Reading side-chain changes in a minibinder against a Sphingomonas STAS/SEC14 protein

The starting design is a 92-residue minibinder that lays its second and third helices against a mostly helical patch of its target, a STAS/SEC14 domain-containing protein from Sphingomonas.

Target: MEGEHFDINTDAARNLLRVTMRGHWTLDTVEAYKKAVLSAVSGMLAAGCRRGDVLAFVDARDLSAQSQDAVADYKASMDRDGLLPRRLATLVSSALFKRQVERIAIPNQRLFSDEASALAWLTSPDSEN

Starting design: SEERREREKKAIKEIEKLLEEGNKVMREALEEFERTGDLERYEERAREARELYYRMLEIAVEELSVPKVLGYIRRFERYQEKYRKRFEELRQ

Structure prediction before any mutation:
Amino acid sequence: MEGEHFDINTDAARNLLRVTMRGHWTLDTVEAYKKAVLSAVSGMLAAGCRRGDVLAFVDARDLSAQSQDAVADYKASMDRDGLLPRRLATLVSSALFKRQVERIAIPNQRLFSDEASALAWLTSPDSEN
Amino acid sequence: SEERREREKKAIKEIEKLLEEGNKVMREALEEFERTGDLERYEERAREARELYYRMLEIAVEELSVPKVLGYIRRFERYQEKYRKRFEELRQ
């Protein structure tokens, strides 16, 4: 599942969590992803990061349309549990971005169609947002 | 199953032990820092505690359900915030 459907990388020095999502996700994929994220976040916390300072970059451009609901439900559960990062930049396909589809309102999330814009926002000062 | 419940029970025991060990190291590190002001020594003790916390969280992710892992993450966070606040008070 990891490698095939998602990759997770961390840069604790920059408080950065990088995720790539791809393909069609099943319930088993979502459960494996939850565990992998918790493992990655635990490593960042152990390295001295504060959870509230985590900047998350999620590249979902290759995630199937059918999987969007399952991922949205996961993100909503994180919001309810108070586990959202400081900022969440989600990179979506250009077609999806143009429709500006908002399935679930998530605080501190923005959608992007290119990586450079997403990273620029993630690292921008709070006064500019 | 009884075997899965016994495995989880053992995991929780080890998790609680590591959490308490990490917390003890941090309390001692803060007490020593209050007496000495030795930042390098404090950072050394903090690194020791972080290894214990990492092992604790690693076992939790491996052995426990997601809700229980989240519970331990939040407990860890509460302790870290307390220690960070105390450290900043002592530095002022």
């Amino acid at each position: 599942m990891e490698g095939e459907h998602f990759d997770i990388n961390t840069d604790a020095a920059r408080n950065l969590l990088r995720v790539t999502m791809r393909g069609h996700w099943t319930l088993d994929t979502v459960e494996a992803y939850k565990k992998a994220v918790l493992s990655a976040v635990s490593g960042m916390l152990a390295a001295g990061c504060r959870r509230g300072d985590v900047l998350a970059f999620v590249d979902a451009r290759d995630l199937s349309a059918q999987s969007q609901d399952a991922v949205a439900d996961y993100k909503a559960s994180m919001d309810r549990d108070g586990l959202l990062p400081r900022r969440l930049a989600t990179l979506v396909s250009s077609a999806l971005f143009k429709r500006q589809v908002e399935r679930i309102a998530i605080p501190n999330q923005r959608l992007f169609s290119d990586e450079a814009s997403a990273l620029a926002w993630l690292t921008s000062p709070d006064s500019e947002n | 199953s009884e075997e899965r419940r016994e495995r989880e029970k053992k995991a929780i025991k080890e998790i609680e032990k590591l959490l308490e060990e990490g917390n003890k190291v941090m309390r001692e590190a803060l007490e020593e820092f209050e007496r000495t002001g030795d930042l390098e020594r404090y950072e050394e003790r903090a690194r020791e505690a972080r290894e214990l916390y990492y092992r604790m969280l690693e076992i939790a992710v491996e052995e426990l359900s997601v809700p229980k892992v989240l519970g331990y993450i939040r407990r860890f966070e509460r302790y870290q915030e307390k220690y960070r606040k105390r450290f900043e008070e002592l530095r002022q």

On the binder's second helix, Tyr54, Leu57 and Val61 follow the target from Ala46 back to Lys35. The third helix reaches target Leu38, Leu45, Arg50, Arg51, Asp81 and Leu83. All structures and outcomes here come from computation, with no assay behind them. Each mutant is built on and compared with the reference, the best design so far.

Problem: Does changing Glu51 to Lys weaken predicted binding?

Solution: No, it is about equivalent. Neither side chain at this second-helix position keeps hold of the target, which probably explains why reversing the charge matters little.

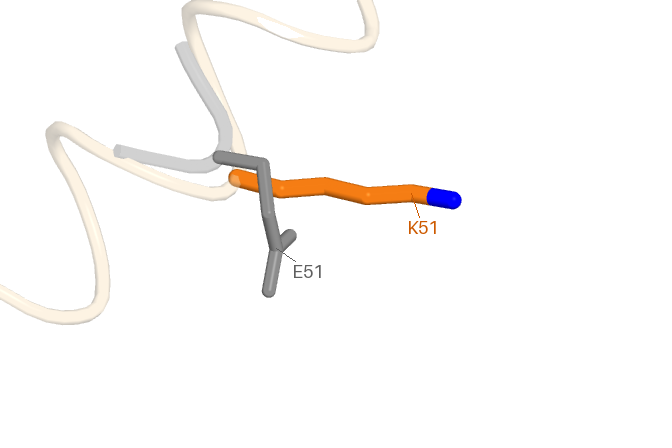
Glu51 to Lys, with the old side chain gray and the new orange; target residues, blue in other close-ups, are too distant to draw. Each close-up shows one of several predicted models, with close polar atoms joined by dashes; the description keeps to bonds found in a majority of the models.

Problem: Does Val61 to Leu leave the target more firmly bound in the model?

Solution: No, less firmly. Valine nestles against target Lys35, Leu38 and Ser39, with a backbone hydrogen bond to Lys35. The mutant cannot be placed reliably, so leucine may be too long for this spot.

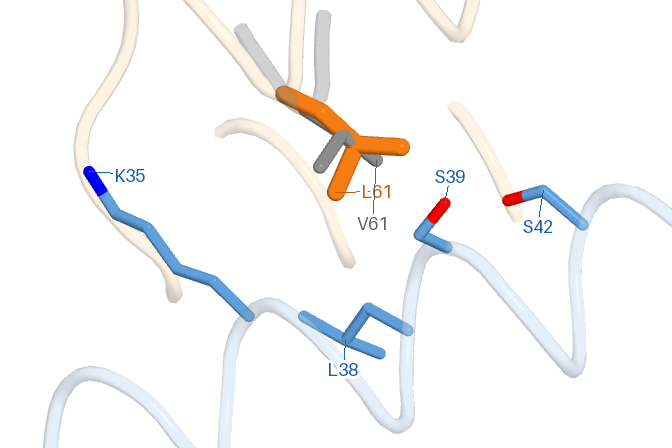
Val61 to Leu, beside target Lys35, Leu38, Ser39 and Ser42.

Problem: With Val61 to Asn and Glu77 to Asp, is the mutant expected to bind less or more avidly?

Solution: About equally avidly. Asn61 keeps the backbone bond to target Lys35 and trades some packing for hydrogen bonds to Ser42 and the Ser39 backbone. On the third helix, Asp77 stops packing against target Arg51 but retains the salt bridge. The new polar bonds may offset the lost packing.

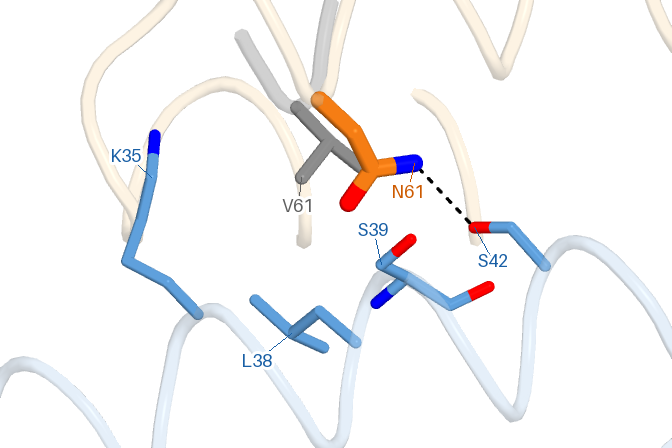
Val61 to Asn, beside target Lys35, Leu38, Ser39 and Ser42.

Problem: True or false: with Leu57 to Gly, predicted binding falls below the reference's.

Solution: True, and far below. Leucine rests on target Ser42, whereas the mutant has no dependable binding geometry. Glycine removes the side chain and tends to loosen helices, and either effect could contribute.

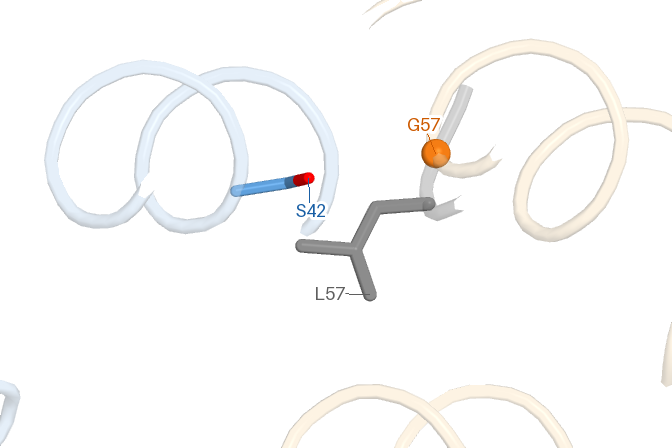
Leu57 to Gly, next to target Ser42.

Problem: Is there any predicted benefit from Val69 to Phe with Arg84 to Trp?

Solution: None; the pair is a large liability. In the reference, these third-helix residues touch target Leu38 and Arg50, respectively. The mutant's placement is uncertain. Bulky rings may crowd the interface, but neither change can be blamed individually.

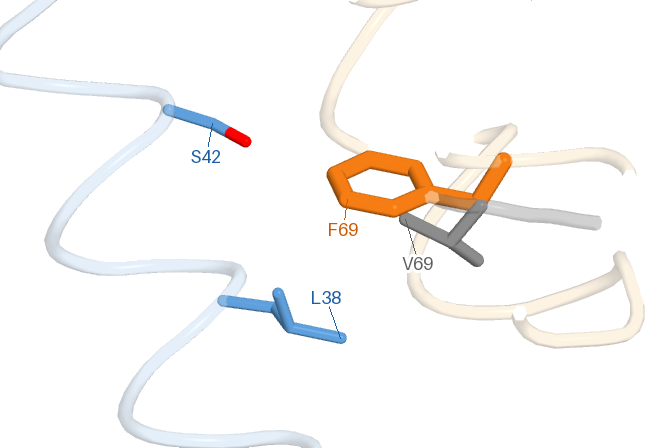
Val69 to Phe, near target Leu38 and Ser42.

Problem: Do Val61 to Gln and Phe76 to Ile make a weaker binder in the model?

Solution: Yes, much weaker. The pair alters both the valine beside target Leu38 and the third-helix ring against target Leu45, and no trustworthy arrangement emerges. Glutamine may be too long, isoleucine too short, or both.

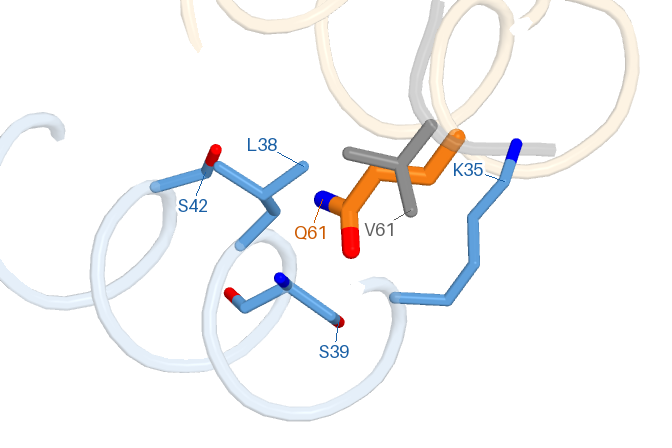
Val61 to Gln, overlaid on the earlier design's pose, with target Lys35, Leu38, Ser39 and Ser42.

Problem: Are Arg50 to Ser and Val66 to Ile in the binder predicted to hold the target more firmly?

Solution: Yes, more firmly. On the second helix, binder Arg50 only grazes target Ala46 and Ala47, whereas serine hydrogen-bonds to the Ala46 backbone. On the third, the larger isoleucine keeps target Leu38 and also reaches Lys34. Either could supply the gain, and both carry forward in the new reference.

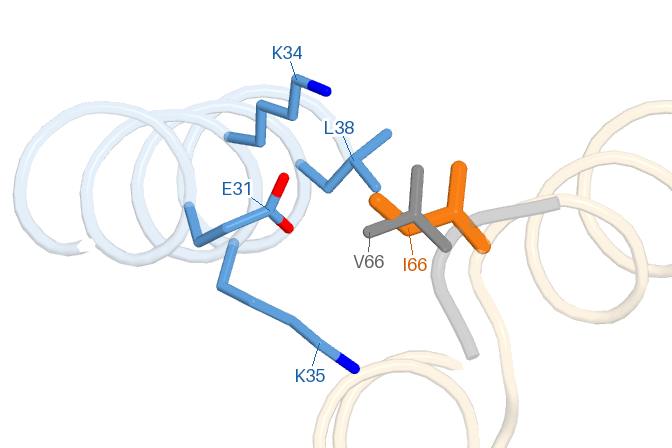
Val66 to Ile, among target Glu31, Lys34, Lys35 and Leu38.

Problem: Should we expect the Gly71 to Arg mutant to bind less or more avidly?

Solution: About equally, by prediction. This third-helix position has no lasting contact with the target, even with arginine's long reach.

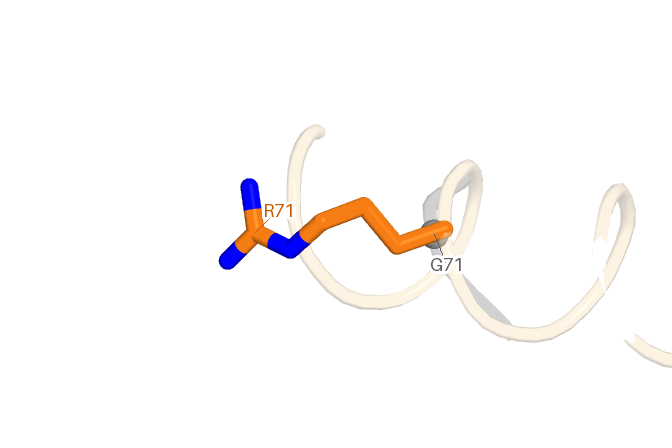
Gly71 to Arg, with no target residue close enough to draw.

Problem: True or false: with Tyr54 to Val, the modelled binder no longer binds as well.

Solution: True, it is predicted to bind less well. Tyrosine covers target Gly43 and Ala46, small residues that leave room for a broad ring. Valine merely brushes Ala46, and a contact gained between binder Val69 and target Leu38 apparently fails to compensate.

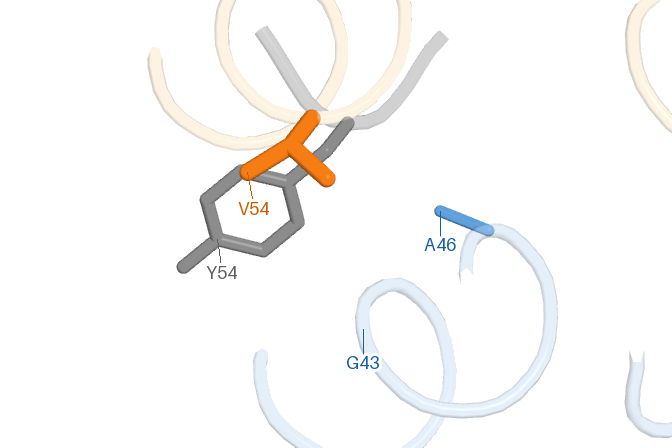
Tyr54 to Val, opposite target Gly43 and Ala46.

Problem: Does any binding benefit come from Gly71 to Lys with Leu90 to Ala?

Solution: Neither benefit nor harm is predicted. Both third-helix positions lack a steady partner on the target, before and after.

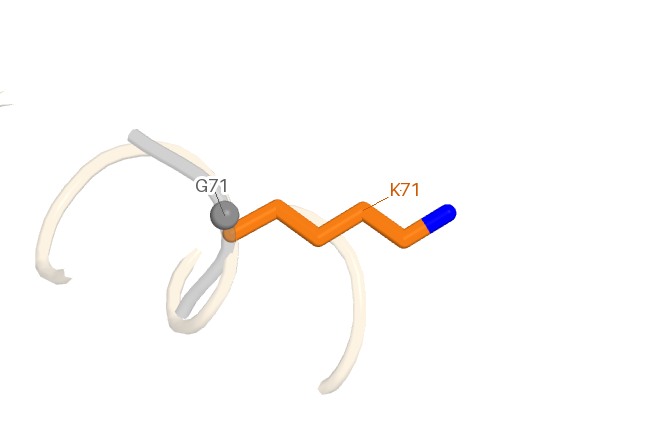
Gly71 to Lys, with no target residue within drawing range.

Problem: Do Leu57 to Tyr and Val61 to Gln weaken computed binding?

Solution: Yes, greatly. In the reference, Leu57 meets target Ser42 and Val61 meets Leu38 and Ser39, but the mutant's position is unresolved. Both mutants carrying Gln61 fare badly, which casts suspicion on it, though it is never tested alone.

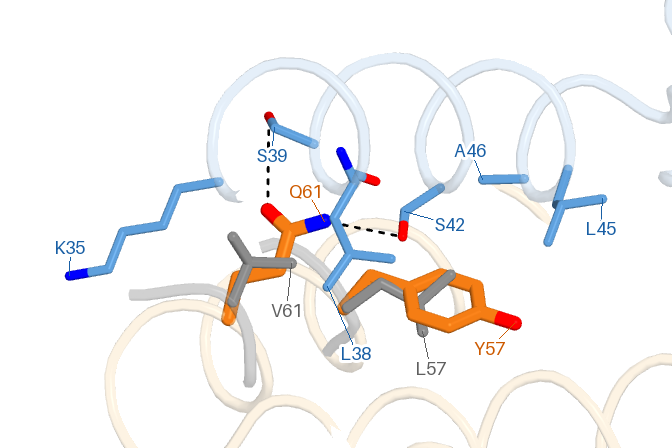
Leu57 to Tyr and Val61 to Gln, with target Lys35, Leu38, Ser39, Ser42, Leu45 and Ala46.

Problem: Do Ile66 to Leu and Arg74 to Lys give a firmer predicted grip?

Solution: No, a looser one. Isoleucine's packing against target Lys34 and Leu38 gives way to glancing contact with Leu38 and Asp81. On the same helix, Lys74 lacks arginine's hydrogen bond to the target Asp81 backbone and just skims Arg51. Binder Val61 and Leu64 also lose their backbone bonds to target Lys35, suggesting that the pair shifts how the binder sits.

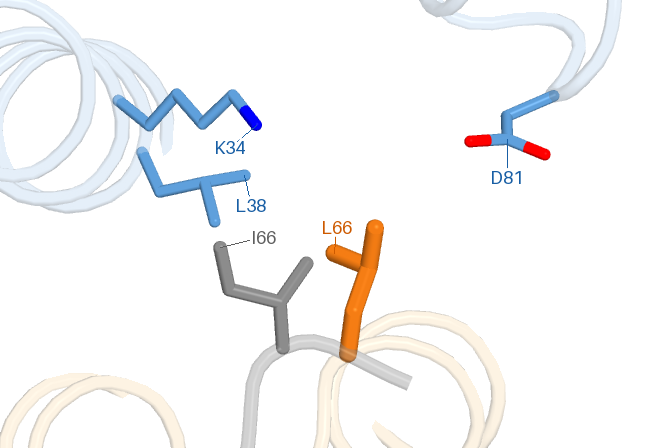
Ile66 to Leu, near target Lys34, Leu38 and Asp81.

Problem: Is the Glu77 to Phe mutant modelled to bind less or more avidly?

Solution: Far less avidly. Glutamate lies against target Arg51 and forms a salt bridge with it, while the mutant finds no convincing fit. Since the earlier Asp77 mutant keeps the bridge and holds level, negative charge is probably what counts.

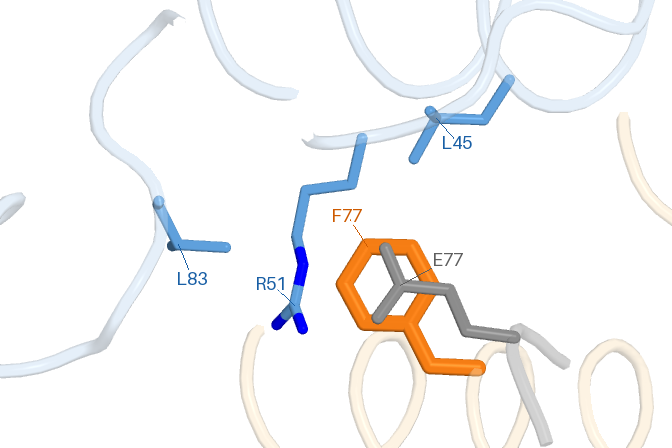
Glu77 to Phe, among target Leu45, Arg51 and Leu83.

Problem: True or false: with Leu57 to Phe, predicted binding falls short of the reference's.

Solution: False; it is predicted to improve. Phenylalanine keeps leucine's contact with target Ser42 and extends to Ala46, while binder Ile73 gains packing against target Leu45. The ring seems to cover more of the helix surface, which also hints that ring size alone does not explain the Tyr57 mutant's result. Phe57 joins the reference.

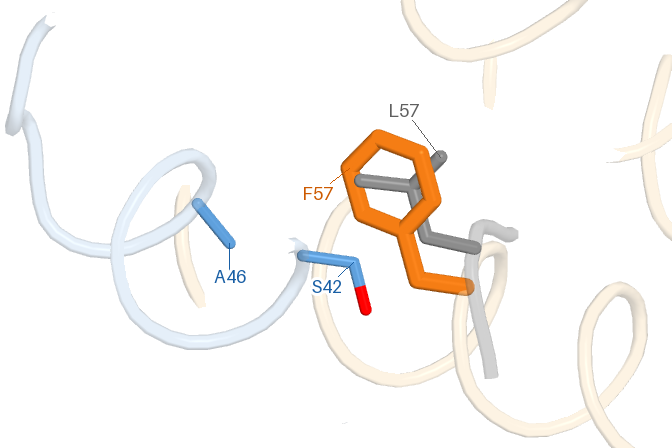
Leu57 to Phe, beside target Ser42 and Ala46.

Problem: Is any benefit computed for Gly71 to Ser?

Solution: No benefit, and no harm. Serine, like glycine, makes no stable target contact. Binder Leu70 loses its packing against target Asp81 at no evident cost.

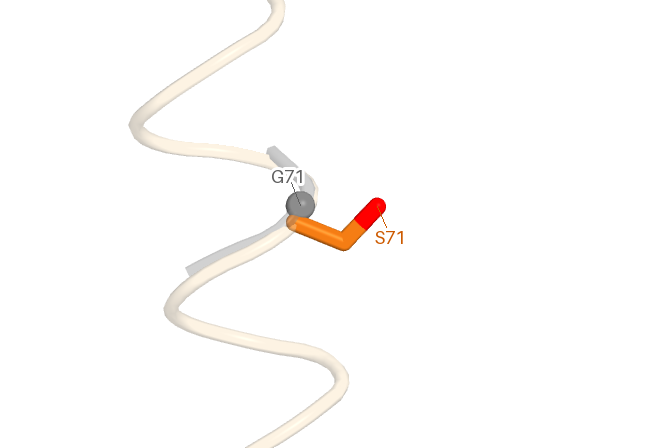
Gly71 to Ser, with no target residue near enough to show.

Problem: Does Glu51 to Ala make for weaker predicted binding?

Solution: No, it stays about the same. Neither residue engages the target consistently, as with lysine earlier, and the reference stands.

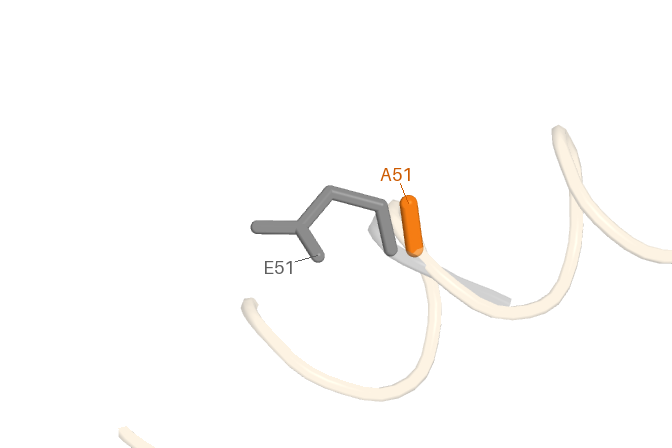
Glu51 to Ala, with the target too distant to draw.

The best design carries Arg50 to Ser, Leu57 to Phe and Val66 to Ile. It is predicted to bind far better than the start, with a confidently modelled interface.

Final design: SEERREREKKAIKEIEKLLEEGNKVMREALEEFERTGDLERYEERAREASELYYRMFEIAVEELSIPKVLGYIRRFERYQEKYRKRFEELRQ

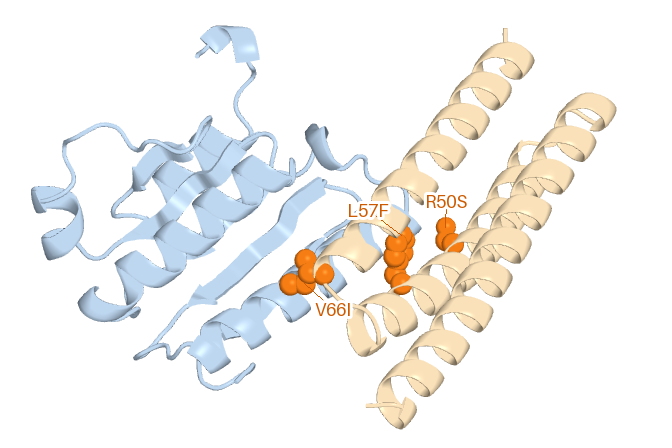
The final complex, with the target pale blue, the binder pale orange and side chains that differ from the start as orange spheres.

On the binder's second helix, the predictions favor rings over the target's small Ser42, Gly43 and Ala46: tyrosine at 54 and phenylalanine at 57. Position 61 appears to need a compact residue such as valine, with asparagine tolerated in one pairing. Ser50, bonding to the target Ala46 backbone, and Ile66, against target Lys34 and Leu38, are favored together.

On the third helix, they favor an acidic residue at 77 facing target Arg51. The final model also sets hydrophobic Leu70 against target Leu83, and Ile73 and Phe76 against target Leu45. Binder Arg74 bonds to the target Asp81 backbone, and binder Glu81 forms a salt bridge with target Arg50. None of these supporting contacts is tested alone.

The predictions argue against sharply shrinking binder positions 54 or 57, lengthening 61, or swapping the acid at 77 for a ring. The changes tried at 51, 71 and 90, away from the contact surface, make little difference.